# Designing an antibody against a bacterial DUF1080 protein

The target is a bacterial DUF1080 domain-containing protein, possibly just one domain of it. The binder is an antibody Fv, which meets it at a site made mostly of loops.

Target sequence: MELYSKSRIEGSFKGWTGRGTYELVNGQIWVQTNYKYKYSHSFQPLTQIWKNGSRFFLGVEGMKDKIEVRRTPTDYQSPHIN

Starting antibody: VH: QVQLVESGGGVVQPGRSLRLSCAASGFTFSSHFMHWVRQTPDRGLEWVAIIFANGATKFYADSVKGRFTISRDNYKNTLYLQMNSLRAEDTAVYFCARANFDDDDYQYIDYWGQGTLVTVSS VL: DIQMTQSPSTLSASVGDRVTITCRASQSIDDELAWYQQKPGKAPKLLIYKASTLYTGVPSRFSGSGSGTEFTLTISGLQPDDFVTYYCLQNYQNLTFGQGTKVEIK

Predicted starting complex, target first:
């Protein structure tokens, strides 16, 4: 895996529990692609986006695991992924 | 007292659509995540989809992405599975299943319905 | 996808025996594994979740252990109703079931 970018979660982070959409302070928006559920709570935790080929993974400070994600190109509300 | 009753199964031709329902009672339906899981004698148990309690967050197995849609009506205490573009490999008994949380917010499936049979054949 | 491999596929035993069923994951799933029992023509029933936590109302002769990639279900002192099929389930990423282990009377 190769580090793609670093940032922070915009506002409060509640783990892998919400809509599966993660807005970063750098303006990037990432959408969770596989089911995973794990509660946590922190304010503006550090984030890392990792790249492995065409696949991206989001790590968040305080979370033991990373989740697979896909980038959306705008800050417009992401459509639901089927 | 928890009850999950699936319905809507039947025999359909490949390429057709079918909608499954699951009627829930004996618990606060709107507080639980819900799953669809299917079973065949030769492939065993296969997870299909999950929907969160809010009705908006959904995830699917790769084998059904783009063809199946999970949804819920929290006023009617009913879970749905819309199955489009059906294939022979979708033939299975379809179970609806309730997820629960432990004290550490860990999620697990704790109750299953009895299932409804979907047969996709020419 | 995470693949789950159960062994053995079939197990012959007698009432009172102690038996062990193994489930292996294709990658680490920490402790996010559950065990289910399924009687013929019935829906599965939860026995154990989080690898080793006994679900409420399940007899104490059932126990689970393991973490990472290898997990076991142990039944200490088999009863007549225990001669059925058992499945493991990982919920670390998506959900994947093992192929099942049928416990048969010798």
């Amino acid at each position: 895996m190769e580090l793609y970018s670093k940032s922070r979660i915009e506002g409060s982070f509640k783990g892998w529990t919400g809509r599966g959409t993660y807005e970063l302070v750098n303006g990037q928006i990432w959408v969770q692609t596989n089911y995973k559920y794990k509660y946590s709570h922190s304010f503006q935790p550090l984030t890392q986006i990792w790249k492995n080929g065409s696949r991206f993974f989001l790590g968040v400070e305080g979370m033991k695991d990373k989740i697979e994600v896909r980038r959306t190109p705008t800050d417009y509300q992401s459509p639901h992924i089927n | 007292q928890v009850q999950l009753v699936e319905s809507g199964g039947g025999v359909v031709q490949p390429g057709r659509s079918l909608r499954l329902s699951c009627a829930a009672s004996g618990f606060t339906f709107s507080s639980h995540f819900m799953h669809w899981v299917r079973q065949t004698p030769d492939r065993g148990l296969e997870w299909v989809a999950i929907i969160f309690a809010n009705g908006a967050t959904k995830f699917y197995a790769d084998s059904v992405k783009g063809r199946f849609t999970i949804s819920r009506d929290n006023y009617k205490n009913t879970l749905y599975l819309q199955m489009n573009s059906l294939r022979a490999e979708d033939t299975a008994v379809y179970f609806c299943a309730r997820a629960n949380f432990d004290d550490d917010d860990y999620q697990y499936i704790d109750y299953w319905g009895q299932g409804t049979l979907v047969t996709v054949s020419s | 996808d995470i693949q789950m491999t159960q062994s053995p596929s079939t197990l012959s035993a007698s009432v009172g025996d102690r038996v062990t069923i193994t489930c292996r994951a294709s990658q680490s799933i920490d402790d996010e594994l559950a065990w289910y029992q399924q009687k013929p023509g019935k829906a599965p029933k939860l026995l154990i979740y989080k690898a080793s936590t006994l679900y409420t109302g399940v007899p104490s002769r059932f126990s689970g252990s393991g973490s990472g990639t290898e997990f076991t279900l142990t039944i200490s002192g088999l009863q007549p109703d225990d001669f059925v099929t058992y499945y493991c389930l990982q919920n670390y990423q998506n959900l994947t079931f093992g192929q099942g282990t049928k416990v048969e009377i010798k």

H: and L: mark heavy- and light-chain residues, and unprefixed residues belong to the target. Numbering is sequential along each chain.

The site spans Gln32 to Tyr39, with Gly18, Arg19, Lys64 and Asp65 nearby. Each round alters the parent sequence, meaning the best design so far, and is compared with it. All structures and shifts in binding here come from computation, not experiment.

## Round 1

What does H:F33M/H:F52Y/H:D105L, spanning all three heavy-chain CDRs, do?

Result: The variant is predicted to bind more weakly, so the parent stays. H:Met33 still packs against Tyr37, and H:Tyr52 adds Gly18 to the old ring's contacts with Tyr35 and Tyr37. H:Leu105 rests on Tyr39 but cannot keep the aspartate's hydrogen bond to Tyr37. The pose also shifts, and no single change can be blamed.

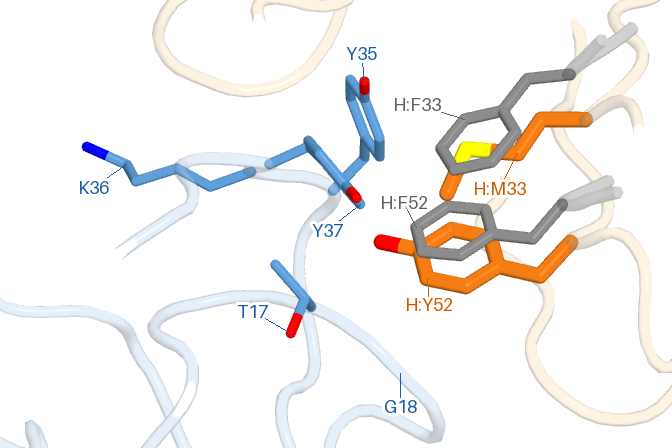
H:F52Y and H:F33M near Gly18, Tyr35 and Tyr37, with old side chains gray, new ones orange and target residues blue. In every panel, a dashed line is a polar contact in that particular model; only those that persist from model to model count as bonds in the text.

## Round 2

How does H:F52Q, in CDR-H2, fare?

Result: It is predicted to bind more weakly and is dropped. H:Phe52 lies against Tyr35 and Tyr37, whereas glutamine only grazes Gly18 and Arg19. A flexible polar chain is probably a poor substitute for a ring against these tyrosines.

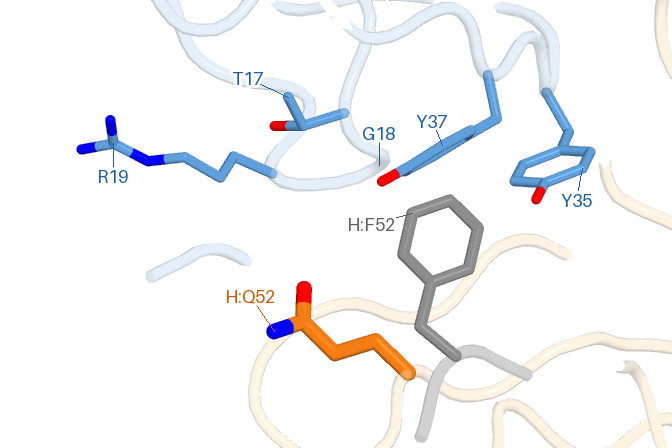
H:F52Q with Gly18, Arg19, Tyr35 and Tyr37.

## Round 3

What follows from L:Y92H/L:Q93F/L:L95R in CDR-L3?

Result: This variant is predicted to bind much more weakly and is discarded. In the parent, L:Tyr92 skims the target, L:Gln93 packs against Asn34 and L:Leu95 against Tyr35. Placing a charge at that leucine's nonpolar contact may be costly, but the variant has no reliable pose to inspect.

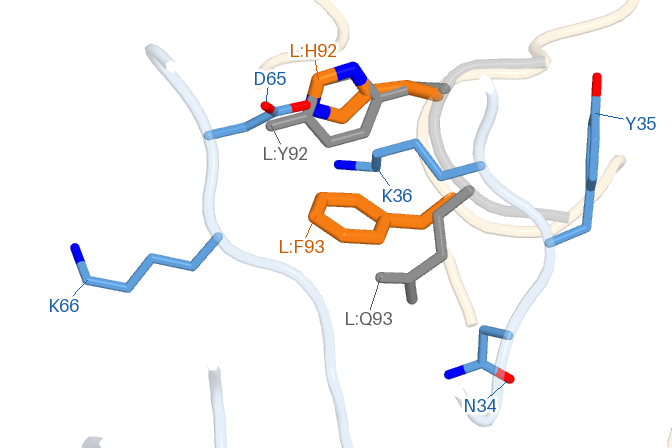
L:Q93F and L:Y92H overlaid on the parent's pose, near Asn34, Tyr35, Lys36 and Asp65.

## Round 4

What happens when L:D30T removes a negative charge from CDR-L1?

Result: The antibody is predicted to bind much more weakly, and the aspartate stays. L:Asp30 only brushes Lys64, and the variant cannot be placed confidently. Lost charge attraction is plausible, though so faint a contact hardly explains the drop.

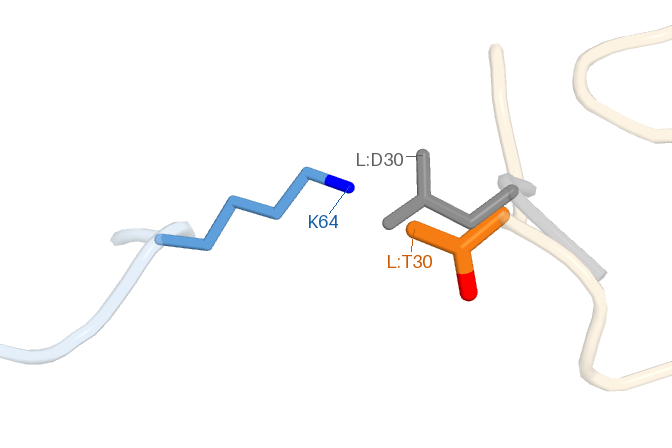
L:D30T overlaid on the parent's pose, beside Lys64.

## Round 5

What about L:Y92N alone in CDR-L3?

Result: It is predicted to bind more tightly and becomes the parent sequence. The tyrosine made only glancing contact with Tyr35, Lys36 and Asp65. L:Asn92 hydrogen-bonds to Lys36 through both backbone and side chain, suggesting that a compact polar residue suits this charged patch.

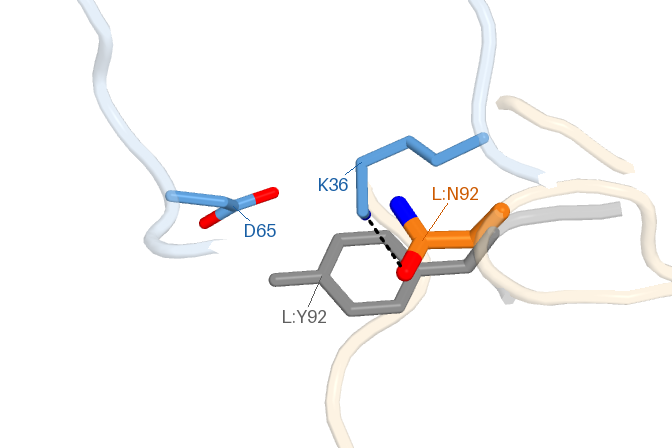
L:Y92N with Lys36 and Asp65.

## Round 6

How does H:F52I/H:F59H/H:D105G, in CDR-H2 and CDR-H3, compare?

Result: It is predicted to bind much more weakly and is set aside. The parent packs H:Phe52 against Tyr35 and Tyr37, H:Phe59 along Gln32 to Tyr35, and H:Asp105 now against Tyr39. Disturbing so much packing may explain the loss, but no trustworthy pose emerges.

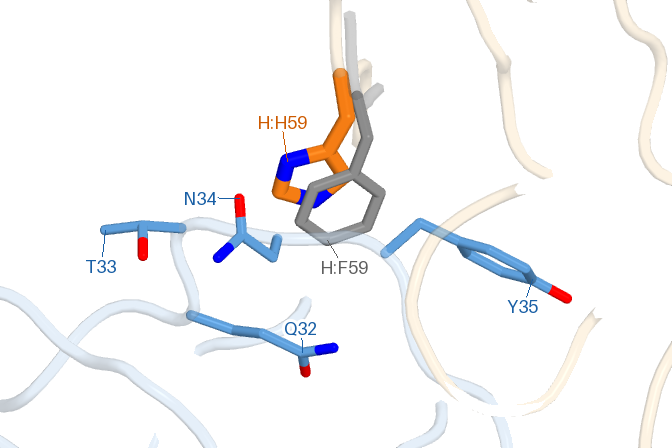
H:F59H overlaid on the parent's pose, beside Gln32, Thr33, Asn34 and Tyr35.

## Round 7

What does H:F33Q do in CDR-H1?

Result: The variant is predicted to bind much more weakly, leaving the parent in place. H:Phe33 packs against Tyr37, while glutamine scarcely reaches it or Tyr35. Losing nonpolar packing probably outweighs a new hydrogen bond from H:Thr57 to the Arg19 backbone.

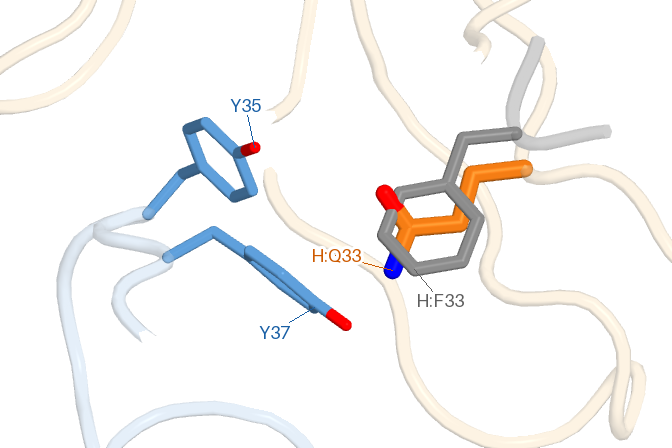
H:F33Q with Tyr35 and Tyr37.

## Round 8

How does CDR-L1's L:D30T behave with L:Asn92 present?

Result: Again it is predicted to bind much more weakly and is dropped. In this parent, L:Asp30 forms a salt bridge with Lys64, despite lying near the like-charged Asp65. Threonine gives up that bridge, a likely cause of the loss. L:Asn92 also switches its side-chain bond from Lys36 to Asp65, while L:Glu32 pairs with Lys36.

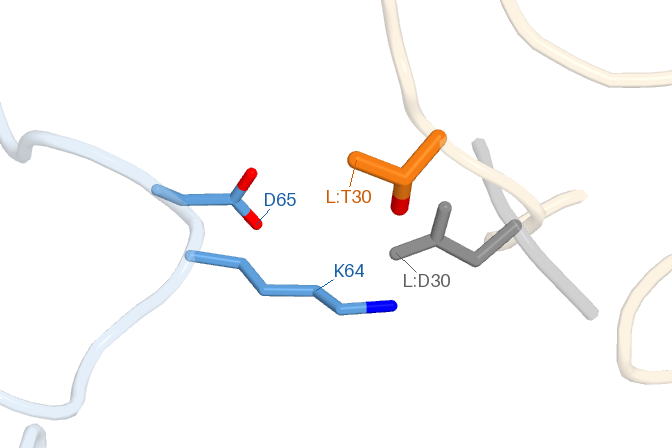
L:D30T with Lys64 and Asp65.

## Round 9

What comes of H:S31D/H:T57G/H:Q107K, one change per heavy-chain CDR?

Result: The combination is predicted to bind much more weakly and is not kept. Neither residue at H:31 contacts the target steadily. H:Gly57 loses threonine's hydrogen bond to the Gly18 backbone and its packing on Arg19. H:Lys107 leans on Tyr35 without glutamine's hydrogen bond. Either loss could matter, despite added CDR-H2 packing on Thr17 and Arg19.

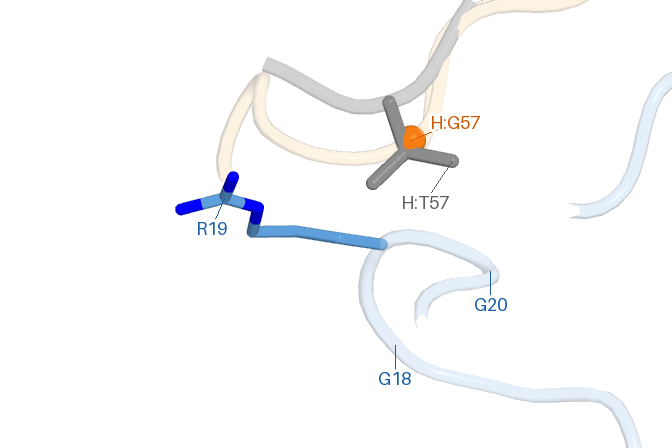
H:T57G with Gly18, Arg19 and Gly20.

## Round 10

What if H:T57E puts an acid in CDR-H2, near Arg19?

Result: It is predicted to bind much more weakly, so threonine remains. Glutamate packs against Gly18 and Arg19 but forms no salt bridge and loses the Gly18 backbone bond. Threonine's short hydroxyl-bearing side chain seems better matched here, although H:Phe59 also leaves Thr33 and light-chain contacts rearrange.

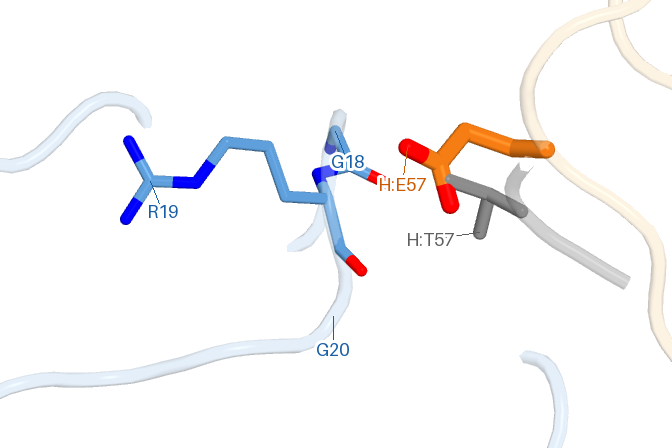
H:T57E with Gly18, Arg19 and Gly20.

## Round 11

How does H:F52S/H:F59D/H:D105E, in CDR-H2 and CDR-H3, turn out?

Result: This design is predicted to bind much more weakly and is discarded. No dependable pose is found. Small polar residues probably cannot replace the rings that flank Tyr35, though the change at H:105, beside Tyr39, may contribute.

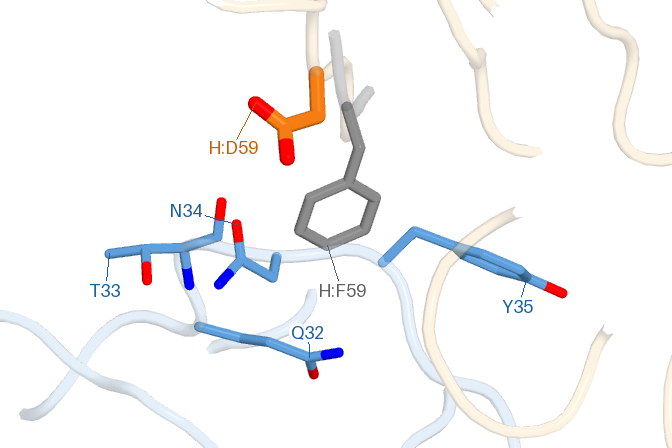
H:F59D overlaid on the parent's pose, beside Gln32, Thr33, Asn34 and Tyr35.

## Round 12

What does a positive charge from L:N91K do in CDR-L3?

Result: The variant is predicted to bind more tightly and becomes the parent sequence. Lysine, like asparagine, hardly meets Tyr35. H:Asp105 gains packing against Tyr37, so the effect may be indirect, but the contacts offer no clear explanation.

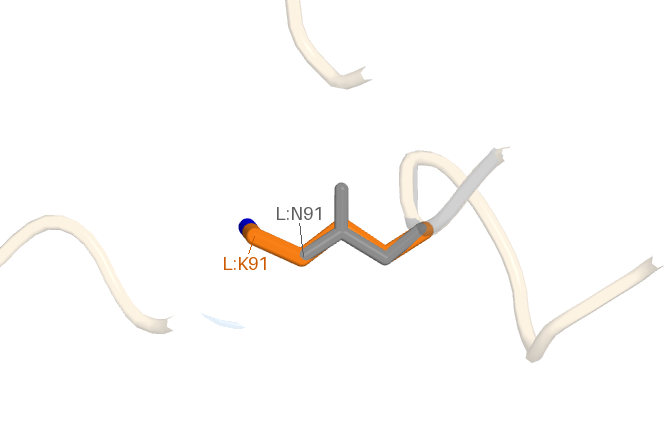
L:N91K, with no target residue close enough to be drawn.

## Round 13

And H:Q107E in CDR-H3?

Result: It is predicted to bind about as tightly as the parent, which stays. Glutamate resembles glutamine in shape and keeps the hydrogen bond to Tyr35, probably explaining the tolerance. H:Asp105 loses its Tyr37 packing without evident cost.

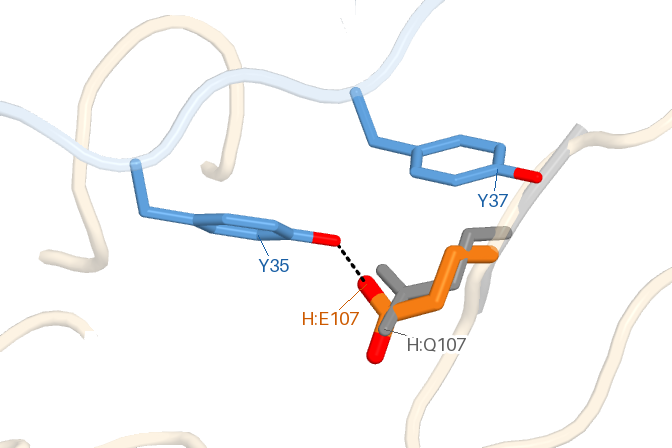
H:Q107E with Tyr35 and Tyr37.

## Round 14

What happens with H:F52Y/H:Q107E/L:Q93N, across CDR-H2, CDR-H3 and CDR-L3?

Result: The trio is predicted to bind more tightly and becomes the parent sequence. H:Tyr52 keeps a ring against Tyr35 and Tyr37 and also reaches Gly18. H:Glu107 retains the Tyr35 bond, while L:Asn93, like glutamine, stays peripheral. H:Asp105 leaves Tyr37, and L:Asn94 loses its hydrogen bond to Asn34. The wider packing may help, but H:F52Y also appears in round 1's setback and is not isolated here.

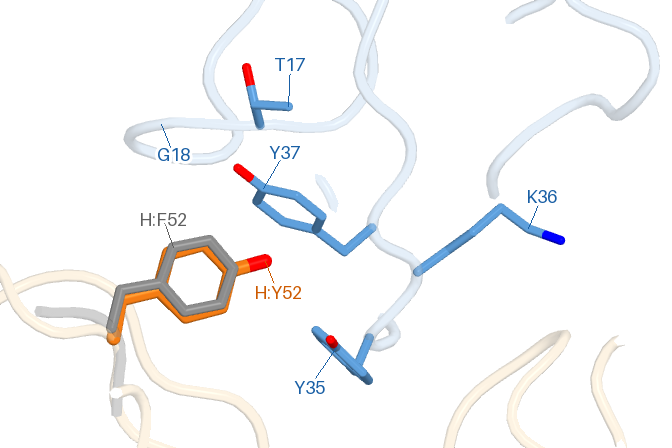
H:F52Y with Gly18, Tyr35 and Tyr37.

## Round 15

How does H:E107K/L:N92S/L:N93I, in both CDR3 loops, fare?

Result: It is predicted to bind more weakly and is not adopted. H:Lys107 trades the Tyr35 hydrogen bond for packing on Tyr37. L:Ser92 keeps the bonds to Lys36 but lacks asparagine's bond to Asp65. H:Trp47 and H:Phe101 lose their packing on Tyr35 and Tyr37, respectively. Together these losses seem to outweigh L:Ile93 packing against Asn34 and a new salt bridge between L:Glu32 and Lys36.

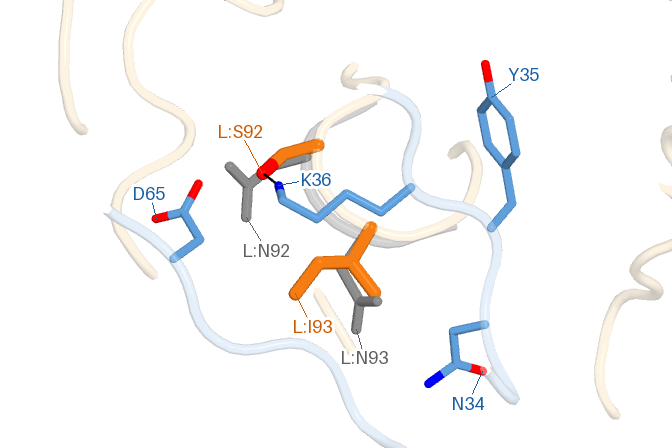
L:N92S and L:N93I with Asn34, Tyr35, Lys36 and Asp65.

## What this target wants

The best design comes from round 14 and carries H:F52Y/H:Q107E/L:N91K/L:Y92N/L:Q93N. It is predicted to bind much more tightly than the starting antibody, with a confidently modelled interface.

Final antibody: VH: QVQLVESGGGVVQPGRSLRLSCAASGFTFSSHFMHWVRQTPDRGLEWVAIIYANGATKFYADSVKGRFTISRDNYKNTLYLQMNSLRAEDTAVYFCARANFDDDDYEYIDYWGQGTLVTVSS VL: DIQMTQSPSTLSASVGDRVTITCRASQSIDDELAWYQQKPGKAPKLLIYKASTLYTGVPSRFSGSGSGTEFTLTISGLQPDDFVTYYCLQKNNNLTFGQGTKVEIK

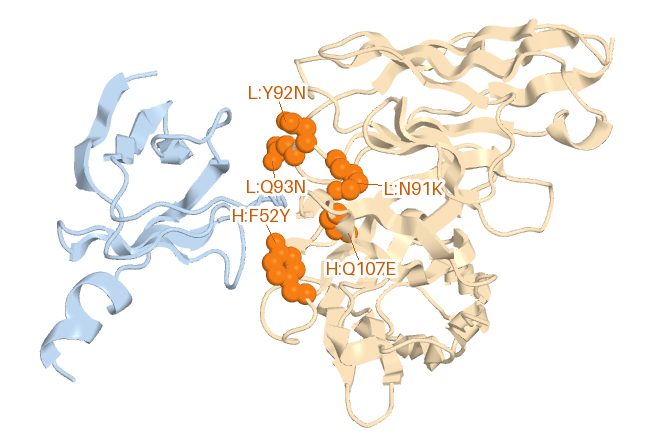
The final complex, with the target pale blue, the antibody pale orange and side chains that differ from the start as orange spheres.

The predictions favor aromatic and nonpolar packing around Tyr35 and Tyr37. H:Phe33 and a phenylalanine or tyrosine at H:52 have the clearest support. H:Phe59 and L:Leu95 are changed only in combinations, and H:Trp47, H:Ile50 and H:Phe101 contribute untested packing.

Around that core, they favor well-placed polar groups: H:Thr57 for the Gly18 backbone, glutamine or glutamate at H:107 for Tyr35, L:Asp30 for Lys64, and L:Asn92 for Lys36 and Asp65. L:Asn94, also untested, bonds to the Tyr35 backbone. L:Lys91 is favored for unclear reasons.

They disfavor glutamine in place of the rings at H:33 and H:52, glutamate at H:57 and threonine at L:30. Lysine at H:107 is also suspect, since both combinations containing it lose the Tyr35 hydrogen bond and are predicted to bind more weakly.